Residue swaps in a nanobody against a Clostridium nitroreductase

The target is a nitroreductase from Clostridium, and the chain shown may be only one domain of it. The binder is a nanobody, a single antibody domain that makes most of its contacts through three loops, CDR1, CDR2 and CDR3. Both chains are numbered sequentially from their first residue.

Target sequence: MAKEEYKRMKDKVEVVLKNYPYYLIALENPEKIEDDYKRIVNAINYVYERLDTTSKRIVDMLYYRDDWEARDIQKELMIDKNKFYDKKKKALDKFIIVLDNIC

Starting nanobody: DVQLVESGGGLVNPGGSLRLSCAASGRTSSIYYMGWFRQAPGKEREFVVAIGSGGTSFDAVSLEGRFTISRDNAKNTVYLQINSLRPEDTAVYYCASIVRPRGGFLLRADYYDYWGQGTLVTVSS

The predicted pose of the binder on its target:
Amino acid sequence: MAKEEYKRMKDKVEVVLKNYPYYLIALENPEKIEDDYKRIVNAINYVYERLDTTSKRIVDMLYYRDDWEARDIQKELMIDKNKFYDKKKKALDKFIIVLDNIC
Amino acid sequence: DVQLVESGGGLVNPGGSLRLSCAASGRTSSIYYMGWFRQAPGKEREFVVAIGSGGTSFDAVSLEGRFTISRDNAKNTVYLQINSLRPEDTAVYYCASIVRPRGGFLLRADYYDYWGQGTLVTVSS
Repeated sequence: MAKEEYKRMKDKVEVVLKNYPYYLIALENPEKIEDDYKRIVNAINYVYERLDTTSKRIVDMLYYRDDWEARDIQKELMIDKNKFYDKKKKALDKFIIVLDNIC
Repeated sequence: DVQLVESGGGLVNPGGSLRLSCAASGRTSSIYYMGWFRQAPGKEREFVVAIGSGGTSFDAVSLEGRFTISRDNAKNTVYLQINSLRPEDTAVYYCASIVRPRGGFLLRADYYDYWGQGTLVTVSS
């Protein structure tokens, strides 16, 4: 995958991850049926369930506790820079694979 | 402001079925999602299934569809049907609710605002 195409897909997936709570709210609105939103939530849940504990915490801190910077996450989790970015990339790569078929 | 009471736990044989209930009281009109978690001895609490006030449900894929949630809005009660019980399903089952939509995954226990005391399910080996 070209570097520019990967960056574009990564940016798109990060937006989708940040919008997860919105998809849940939208699914509770019976006047709007968003079949894609249920598929997106299921896909996110599928990947998240299979992440190791450290990777789950990284994803939570990056996307759902929005004010965490990478350095603060590294300190909180007691992991070094190399491990942090390795786990982040591996987690995002899994989300990219699963969500590419939907988004 | 929301109280959750689980019932229906007990001892069951492998391959059996069990239905758990979770009755909600208090400010139940604010409930956005209700779900089930379980905790086996020595393990972290894990997500089983959740259902929204509009009826949409999500289950943990690792449980292979053996766990089904349903809701009776008139009674403010959710039910967990557990089929094809296995010894590894032995755990305390907790009902939980979300009343404040916010950032987080349904699978994270710390995004649930209110919790029941739990009901024990034991599957004989």

The site is entirely helical. It mixes nonpolar side chains such as Leu24, Leu27 and Val41 with many tyrosines (Tyr20, Tyr48, Tyr64) and a few charges, among them Glu28, Lys38, Glu49 and Asp60. Structures and outcomes alike are computed, not measured: each mutant is judged by modelling its complex with the target and rating the interface. Each is built on the working design, the best one so far.

1. Problem: In CDR3, binder Tyr111 has only a marginal contact with target Asp60 and Arg65. What does a Tyr111 to Phe swap do, removing one hydroxyl and keeping the ring?
Solution: The mutant is predicted to bind better and becomes the working design. Phe111 now rests against target Tyr64. A plausible reason is that the less polar ring is better suited to an aromatic neighbour.

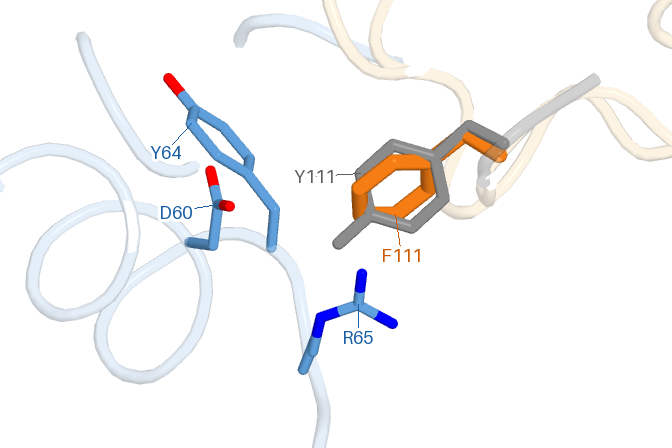
Tyr111 to Phe, with the old side chain in gray, the new one in orange and target Asp60, Tyr64 and Arg65 in blue. In every panel, a dashed line is a polar contact in that particular model; a bond that most other predictions lack is treated as absent in the text.

2. Problem: Binder Tyr32, in CDR1, lies against target Leu24 and Glu28. What if a Tyr32 to Ser swap replaces the large ring with a small polar group?
Solution: Predicted affinity is about level, so the working design stays. Ser32 hydrogen-bonds to Glu28, while neighbouring Tyr33 gains a hydrogen bond to the backbone of Leu24. These polar contacts may offset the lost ring.

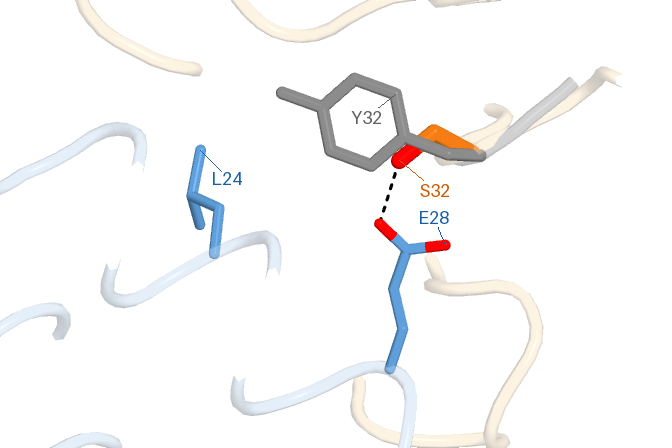
Tyr32 to Ser, shown with target Leu24 and Glu28.

3. Problem: Three CDR3 swaps arrive together: Gly104 to Trp, Phe105 to Tyr and Asp110 to Glu. Gly104 only grazes target Tyr20, Pro21 and Leu24; Phe105 sits among Tyr20, Tyr48 and Tyr64; Asp110 is loosely near Arg65. How does the trio fare?
Solution: It ranks far lower, and the working design is kept. Trp104 reaches Pro21, Tyr105 keeps the three tyrosine contacts, and Glu110 ends up near Asp60, which is also negative. That repulsion may contribute, but the trio cannot show which swap does the harm.

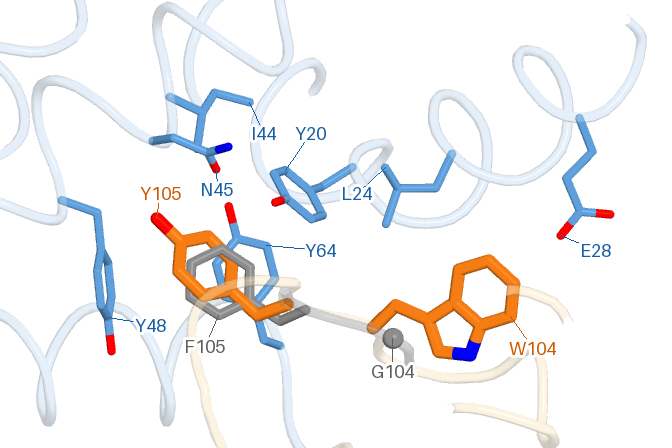
Gly104 to Trp and Phe105 to Tyr, shown with target residues including Tyr20, Leu24, Tyr48 and Tyr64.

4. Problem: Binder Ser53, in CDR2, holds target Glu28 twice, with a hydrogen bond from its backbone and another from its side chain. What does a Ser53 to Val swap change?
Solution: The mutant is predicted to bind more weakly and is set aside. The backbone hydrogen bond survives, and Val53 touches Glu28 without hydrogen-bonding through its side chain. The likely reason is that a nonpolar group is a poor partner for a charged one.

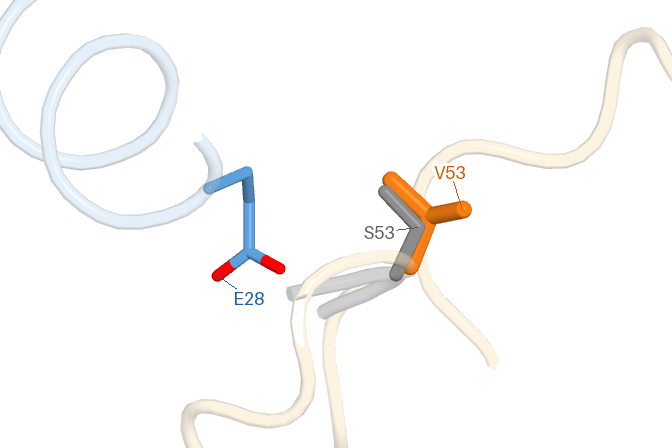
Ser53 to Val, shown with target Glu28.

5. Problem: Phe105 of CDR3 sits among target Tyr20, Tyr48 and Tyr64. Does it need to be aromatic, or will a Phe105 to Ile swap serve?
Solution: The two rank about equal, and the working design is unchanged. Ile105 touches the same three tyrosines. It seems that a bulky nonpolar side chain is enough here, ring or no ring.

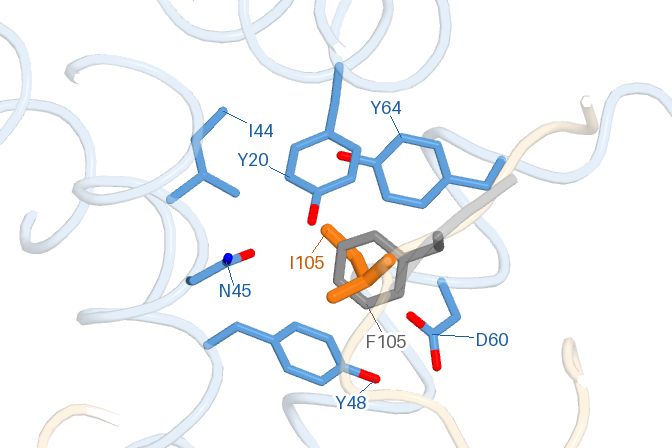
Phe105 to Ile, shown with target residues including Tyr20, Tyr48 and Tyr64.

6. Problem: Binder Leu106, also in CDR3, contacts target Leu24. Would a Leu106 to Trp swap, offering far more surface, improve on it?
Solution: The modelled interface deteriorates badly, and the working design stands. The prediction no longer places the mutant reliably, so its new contacts cannot be read. One inference is that the space around Leu106 is too small for a side chain as large as tryptophan.

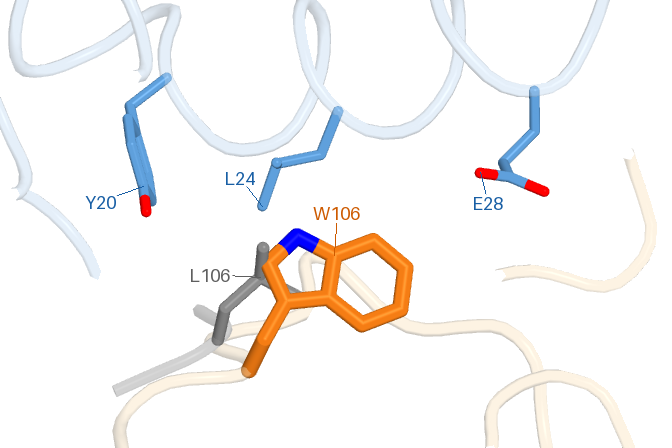
Leu106 to Trp, shown with target Tyr20, Leu24 and Glu28.

7. Problem: Binder Tyr33, in CDR1, leans on target Leu24. What follows from a Tyr33 to Asn swap, which is smaller and more polar?
Solution: The mutant ranks far lower and is not carried forward. Asn33 has only a faint contact with Glu28 and none with Leu24. Tyr32 picks up a hydrogen bond to the Leu24 backbone, yet that does not rescue the prediction. Asparagine probably offers too little nonpolar surface to replace the ring.

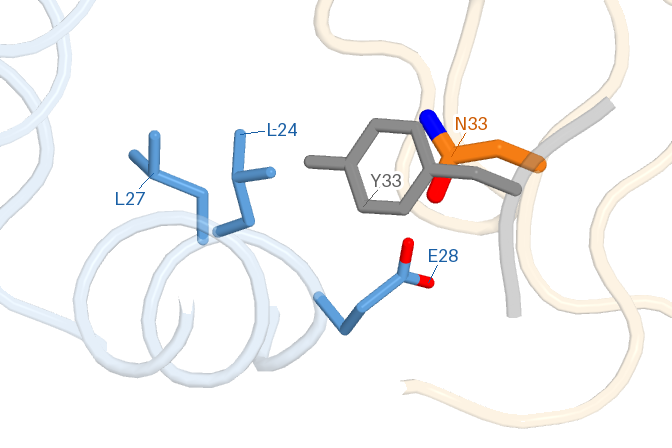
Tyr33 to Asn, shown with target Leu24, Leu27 and Glu28.

8. Problem: Another trio combines Ser53 to Arg, Arg108 to Trp and Phe111 to Ile. Ser53 hydrogen-bonds to target Glu28, Arg108 touches Tyr48 and forms a salt bridge with Asp60, and Phe111 lies against Tyr64. What does the exchange buy?
Solution: Predicted affinity is lower, and the working design remains. Arg53 gains a salt bridge with Glu28, Trp108 touches Asp60 and Arg65 but cannot pair charges, and Ile111 has no lasting contact. The lost salt bridge to Asp60 may well matter, though the three swaps are not separated.

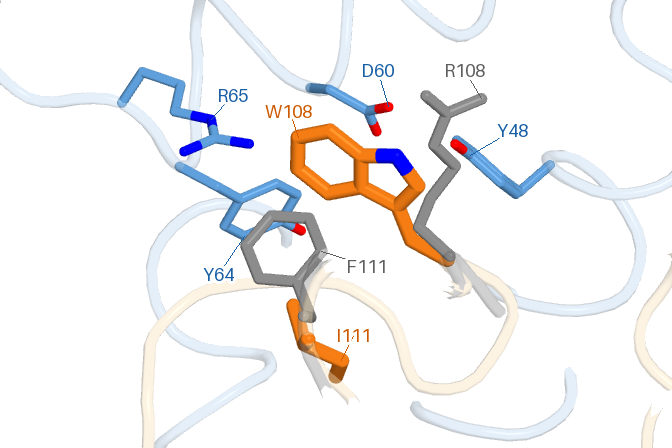
Arg108 to Trp and Phe111 to Ile, shown with target Tyr48, Asp60, Tyr64 and Arg65.

9. Problem: Now consider Thr56 to Val in CDR2 together with Phe105 to Ile and Asp110 to Glu in CDR3. Thr56 touches target Lys38, Phe105 sits among Tyr20, Tyr48 and Tyr64, and Asp110 is loosely near Arg65. Is the set worth more than its parts?
Solution: This mutant is predicted to bind more tightly and becomes the working design. Val56 keeps Lys38 and adds Pro30, Ile105 holds the same tyrosines, and Glu110 makes no steady contact. Since Phe105 to Ile alone made little difference, the gain probably involves the other swaps or the combination; the contacts do not settle which.

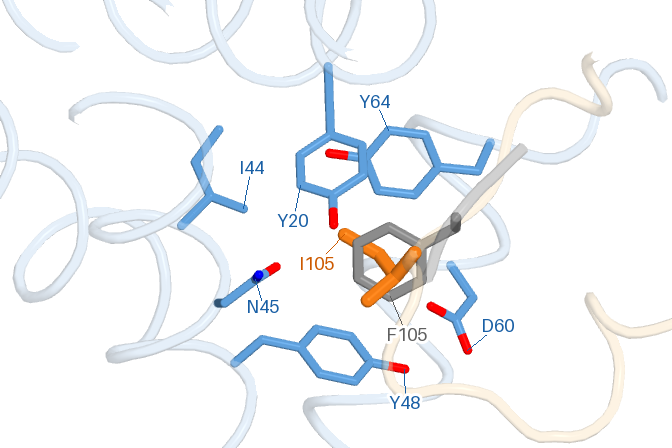
Phe105 to Ile within the triple mutant, shown with target residues including Tyr20, Tyr48 and Tyr64.

10. Problem: Binder Pro101, near the start of CDR3, touches target Ile25. What does a Pro101 to Ser swap cost?
Solution: Very little: the mutant ranks about the same, and the working design stays. Ser101 has no steady contact with the target, while Glu110 gains a salt bridge with Arg65. Proline's single contact may be worth little, or the new charge pair may cover its loss.

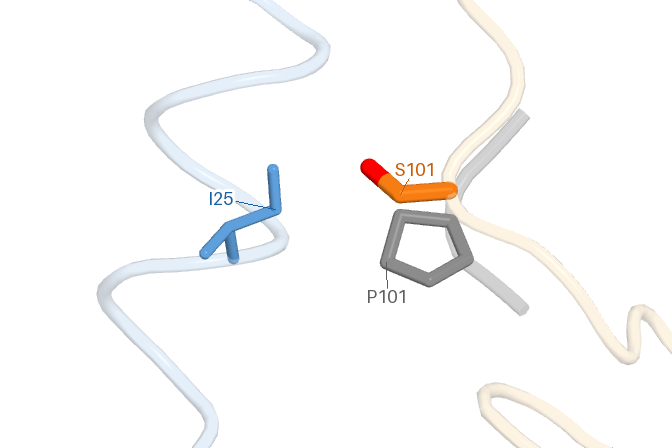
Pro101 to Ser, shown with target Ile25.

11. Problem: Return to Tyr33 and its contact with target Leu24. If asparagine is too polar, does a Tyr33 to Ile swap, nonpolar but without a ring, do the job?
Solution: The mutant is predicted to bind worse, and the working design is kept. Ile33 finds no steady contact, and Tyr32 loses its hold on Leu24 and Ile25, although Phe58 now reaches Leu24. Taken with the asparagine result, this suggests that the broad aromatic side chain matters here, not just nonpolar character.

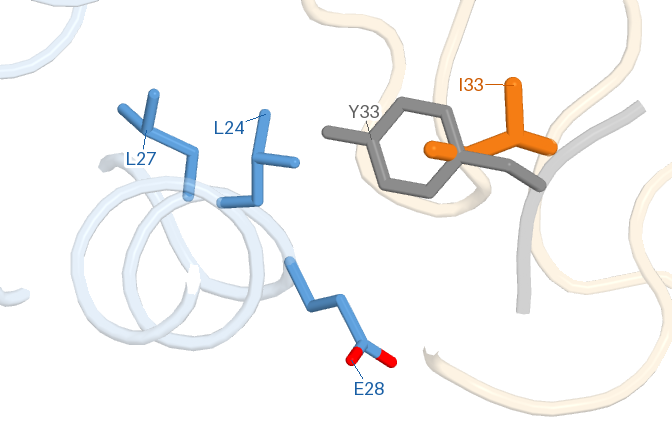
Tyr33 to Ile, shown with target Leu24, Leu27 and Glu28.

12. Problem: Phe58 of CDR2 is surrounded by target Leu27, Lys38, Val41 and Asn42. With a lysine so close, could a Phe58 to Asp swap exploit the opposite charge?
Solution: It ranks far lower, and the working design is retained. No dependable placement emerges, so any pairing with Lys38 remains unseen. A small, charged side chain is presumably a poor substitute for a ring beside Leu27 and Val41.

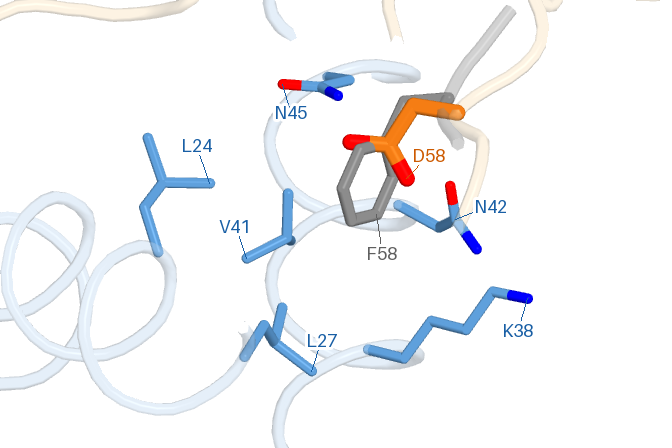
Phe58 to Asp, laid onto the earlier design's pose and shown with target residues including Leu27, Lys38, Val41 and Asn42.

13. Problem: Gly104 of CDR3 has no side chain and only brushes target Tyr20, Pro21, Leu24 and Tyr64. What does a Gly104 to Lys swap add?
Solution: It adds contacts, yet the mutant ranks lower and is dropped. Lys104 reaches Tyr64, and Glu110 pairs with Arg65 while also sitting near the like charge of Asp60. Perhaps the loop has little room for a side chain at this point, which would also fit the earlier trio containing Trp104.

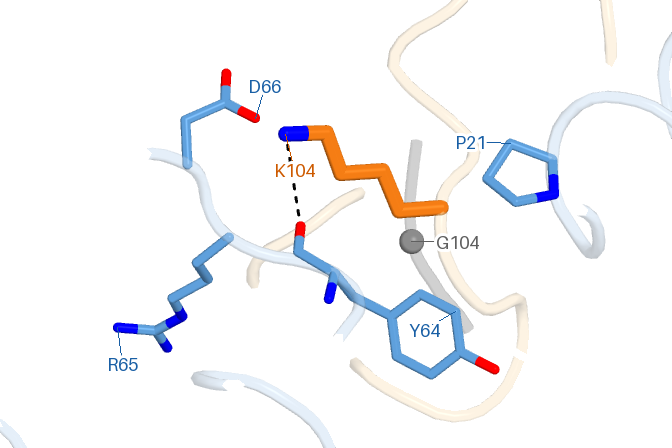
Gly104 to Lys, shown with target Pro21, Tyr64, Arg65 and Asp66.

14. Problem: Leu106 touches target Leu24, and its backbone hydrogen-bonds to Tyr20. Tryptophan has been tried; what about a slightly smaller side chain, Leu106 to Val?
Solution: The modelled interface deteriorates, and the working design holds. Val106 keeps the backbone hydrogen bond but loses Leu24, and nearby Leu107 lets go of Tyr48. Valine is probably too short here, just as tryptophan may be too large.

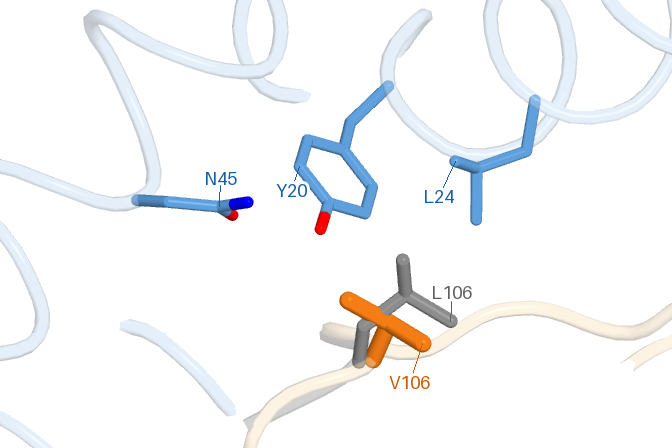
Leu106 to Val, shown with target Tyr20, Leu24 and Asn45.

15. Problem: Pro101 touches target Ile25, and serine in its place changed little. What does a Pro101 to Ile swap do?
Solution: Predicted affinity is higher, and this mutant becomes the working design. Ile101 touches Pro21, Leu24 and Ile25, and Tyr33 gains a hydrogen bond to the Leu24 backbone. Tyr32 gives up Leu24 and Ile25 in the process. The likely reason is the larger nonpolar side chain, which covers more of a nonpolar patch.

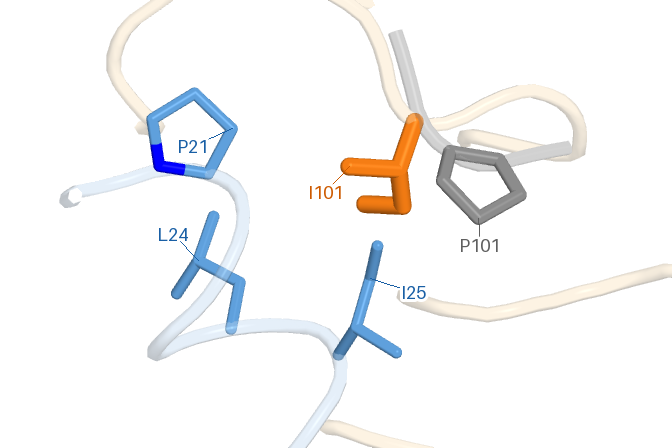
Pro101 to Ile, shown with target Pro21, Leu24 and Ile25.

16. Problem: Phe58 still sits among target Leu27, Lys38, Val41 and Asn42. Can a Phe58 to Tyr swap, which adds a single hydroxyl, improve it?
Solution: The mutant ranks lower, and the working design stays. Tyr58 keeps only Val41, even as Tyr33 and Ser53 gain hydrogen bonds to Glu28. The added polar group is probably unwelcome beside Leu27 and Val41.

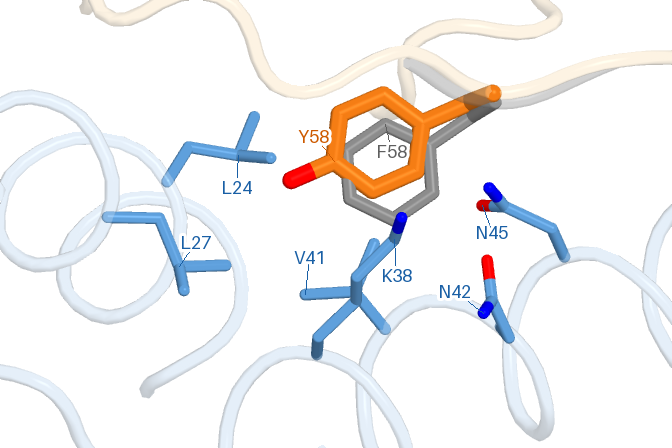
Phe58 to Tyr, shown with target residues including Leu27, Lys38, Val41 and Asn42.

The best design overall is the Pro101 to Ile mutant. It carries Val56, Ile101, Ile105, Glu110 and Phe111, and it ranks far higher than the starting nanobody.

Final nanobody: DVQLVESGGGLVNPGGSLRLSCAASGRTSSIYYMGWFRQAPGKEREFVVAIGSGGVSFDAVSLEGRFTISRDNAKNTVYLQINSLRPEDTAVYYCASIVRIRGGILLRAEFYDYWGQGTLVTVSS

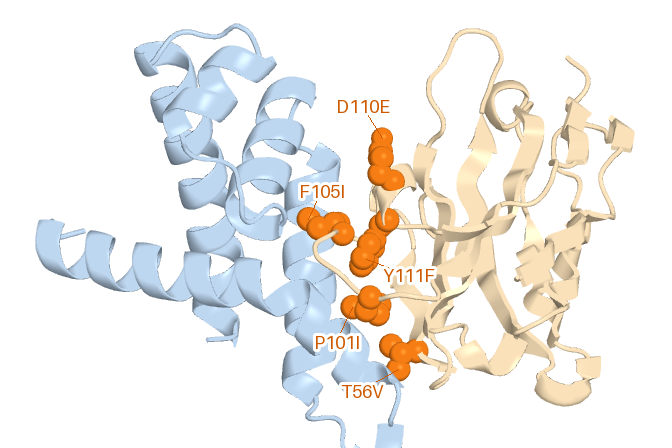
The whole final complex, with the target in pale blue, the binder in pale orange and the side chains that differ from the start as orange spheres.

What does this target want from a binder? The predictions favor nonpolar side chains of the right size, set among a few polar contacts. Binder position 58 calls for phenylalanine against Leu27, Lys38, Val41 and Asn42; both a charge and an extra hydroxyl rank lower. Position 33 favors tyrosine over asparagine or isoleucine beside Leu24, and position 106 favors leucine over anything bulkier or shorter that was tried. At 101, isoleucine covers Pro21, Leu24 and Ile25 better than proline or serine. Position 105 accepts phenylalanine or isoleucine among the tyrosines, and 111 favors phenylalanine over tyrosine.

Some lessons carry more doubt. Valine at 56 and glutamate at 110 belong to the best design, but neither was tested alone. Arg108 pairs with Asp60 and looks worth keeping, though it was replaced only in company. Ser53 ranks above valine, while arginine there was tried only within a trio. Position 32 appears tolerant, since serine does about as well as tyrosine. Leu107, Val61 and Ser62 also touch the target but were never varied. What to avoid, on these predictions, is polarity in the nonpolar spots around 33 and 58, oversized or shortened side chains at 106, and probably any side chain at Gly104.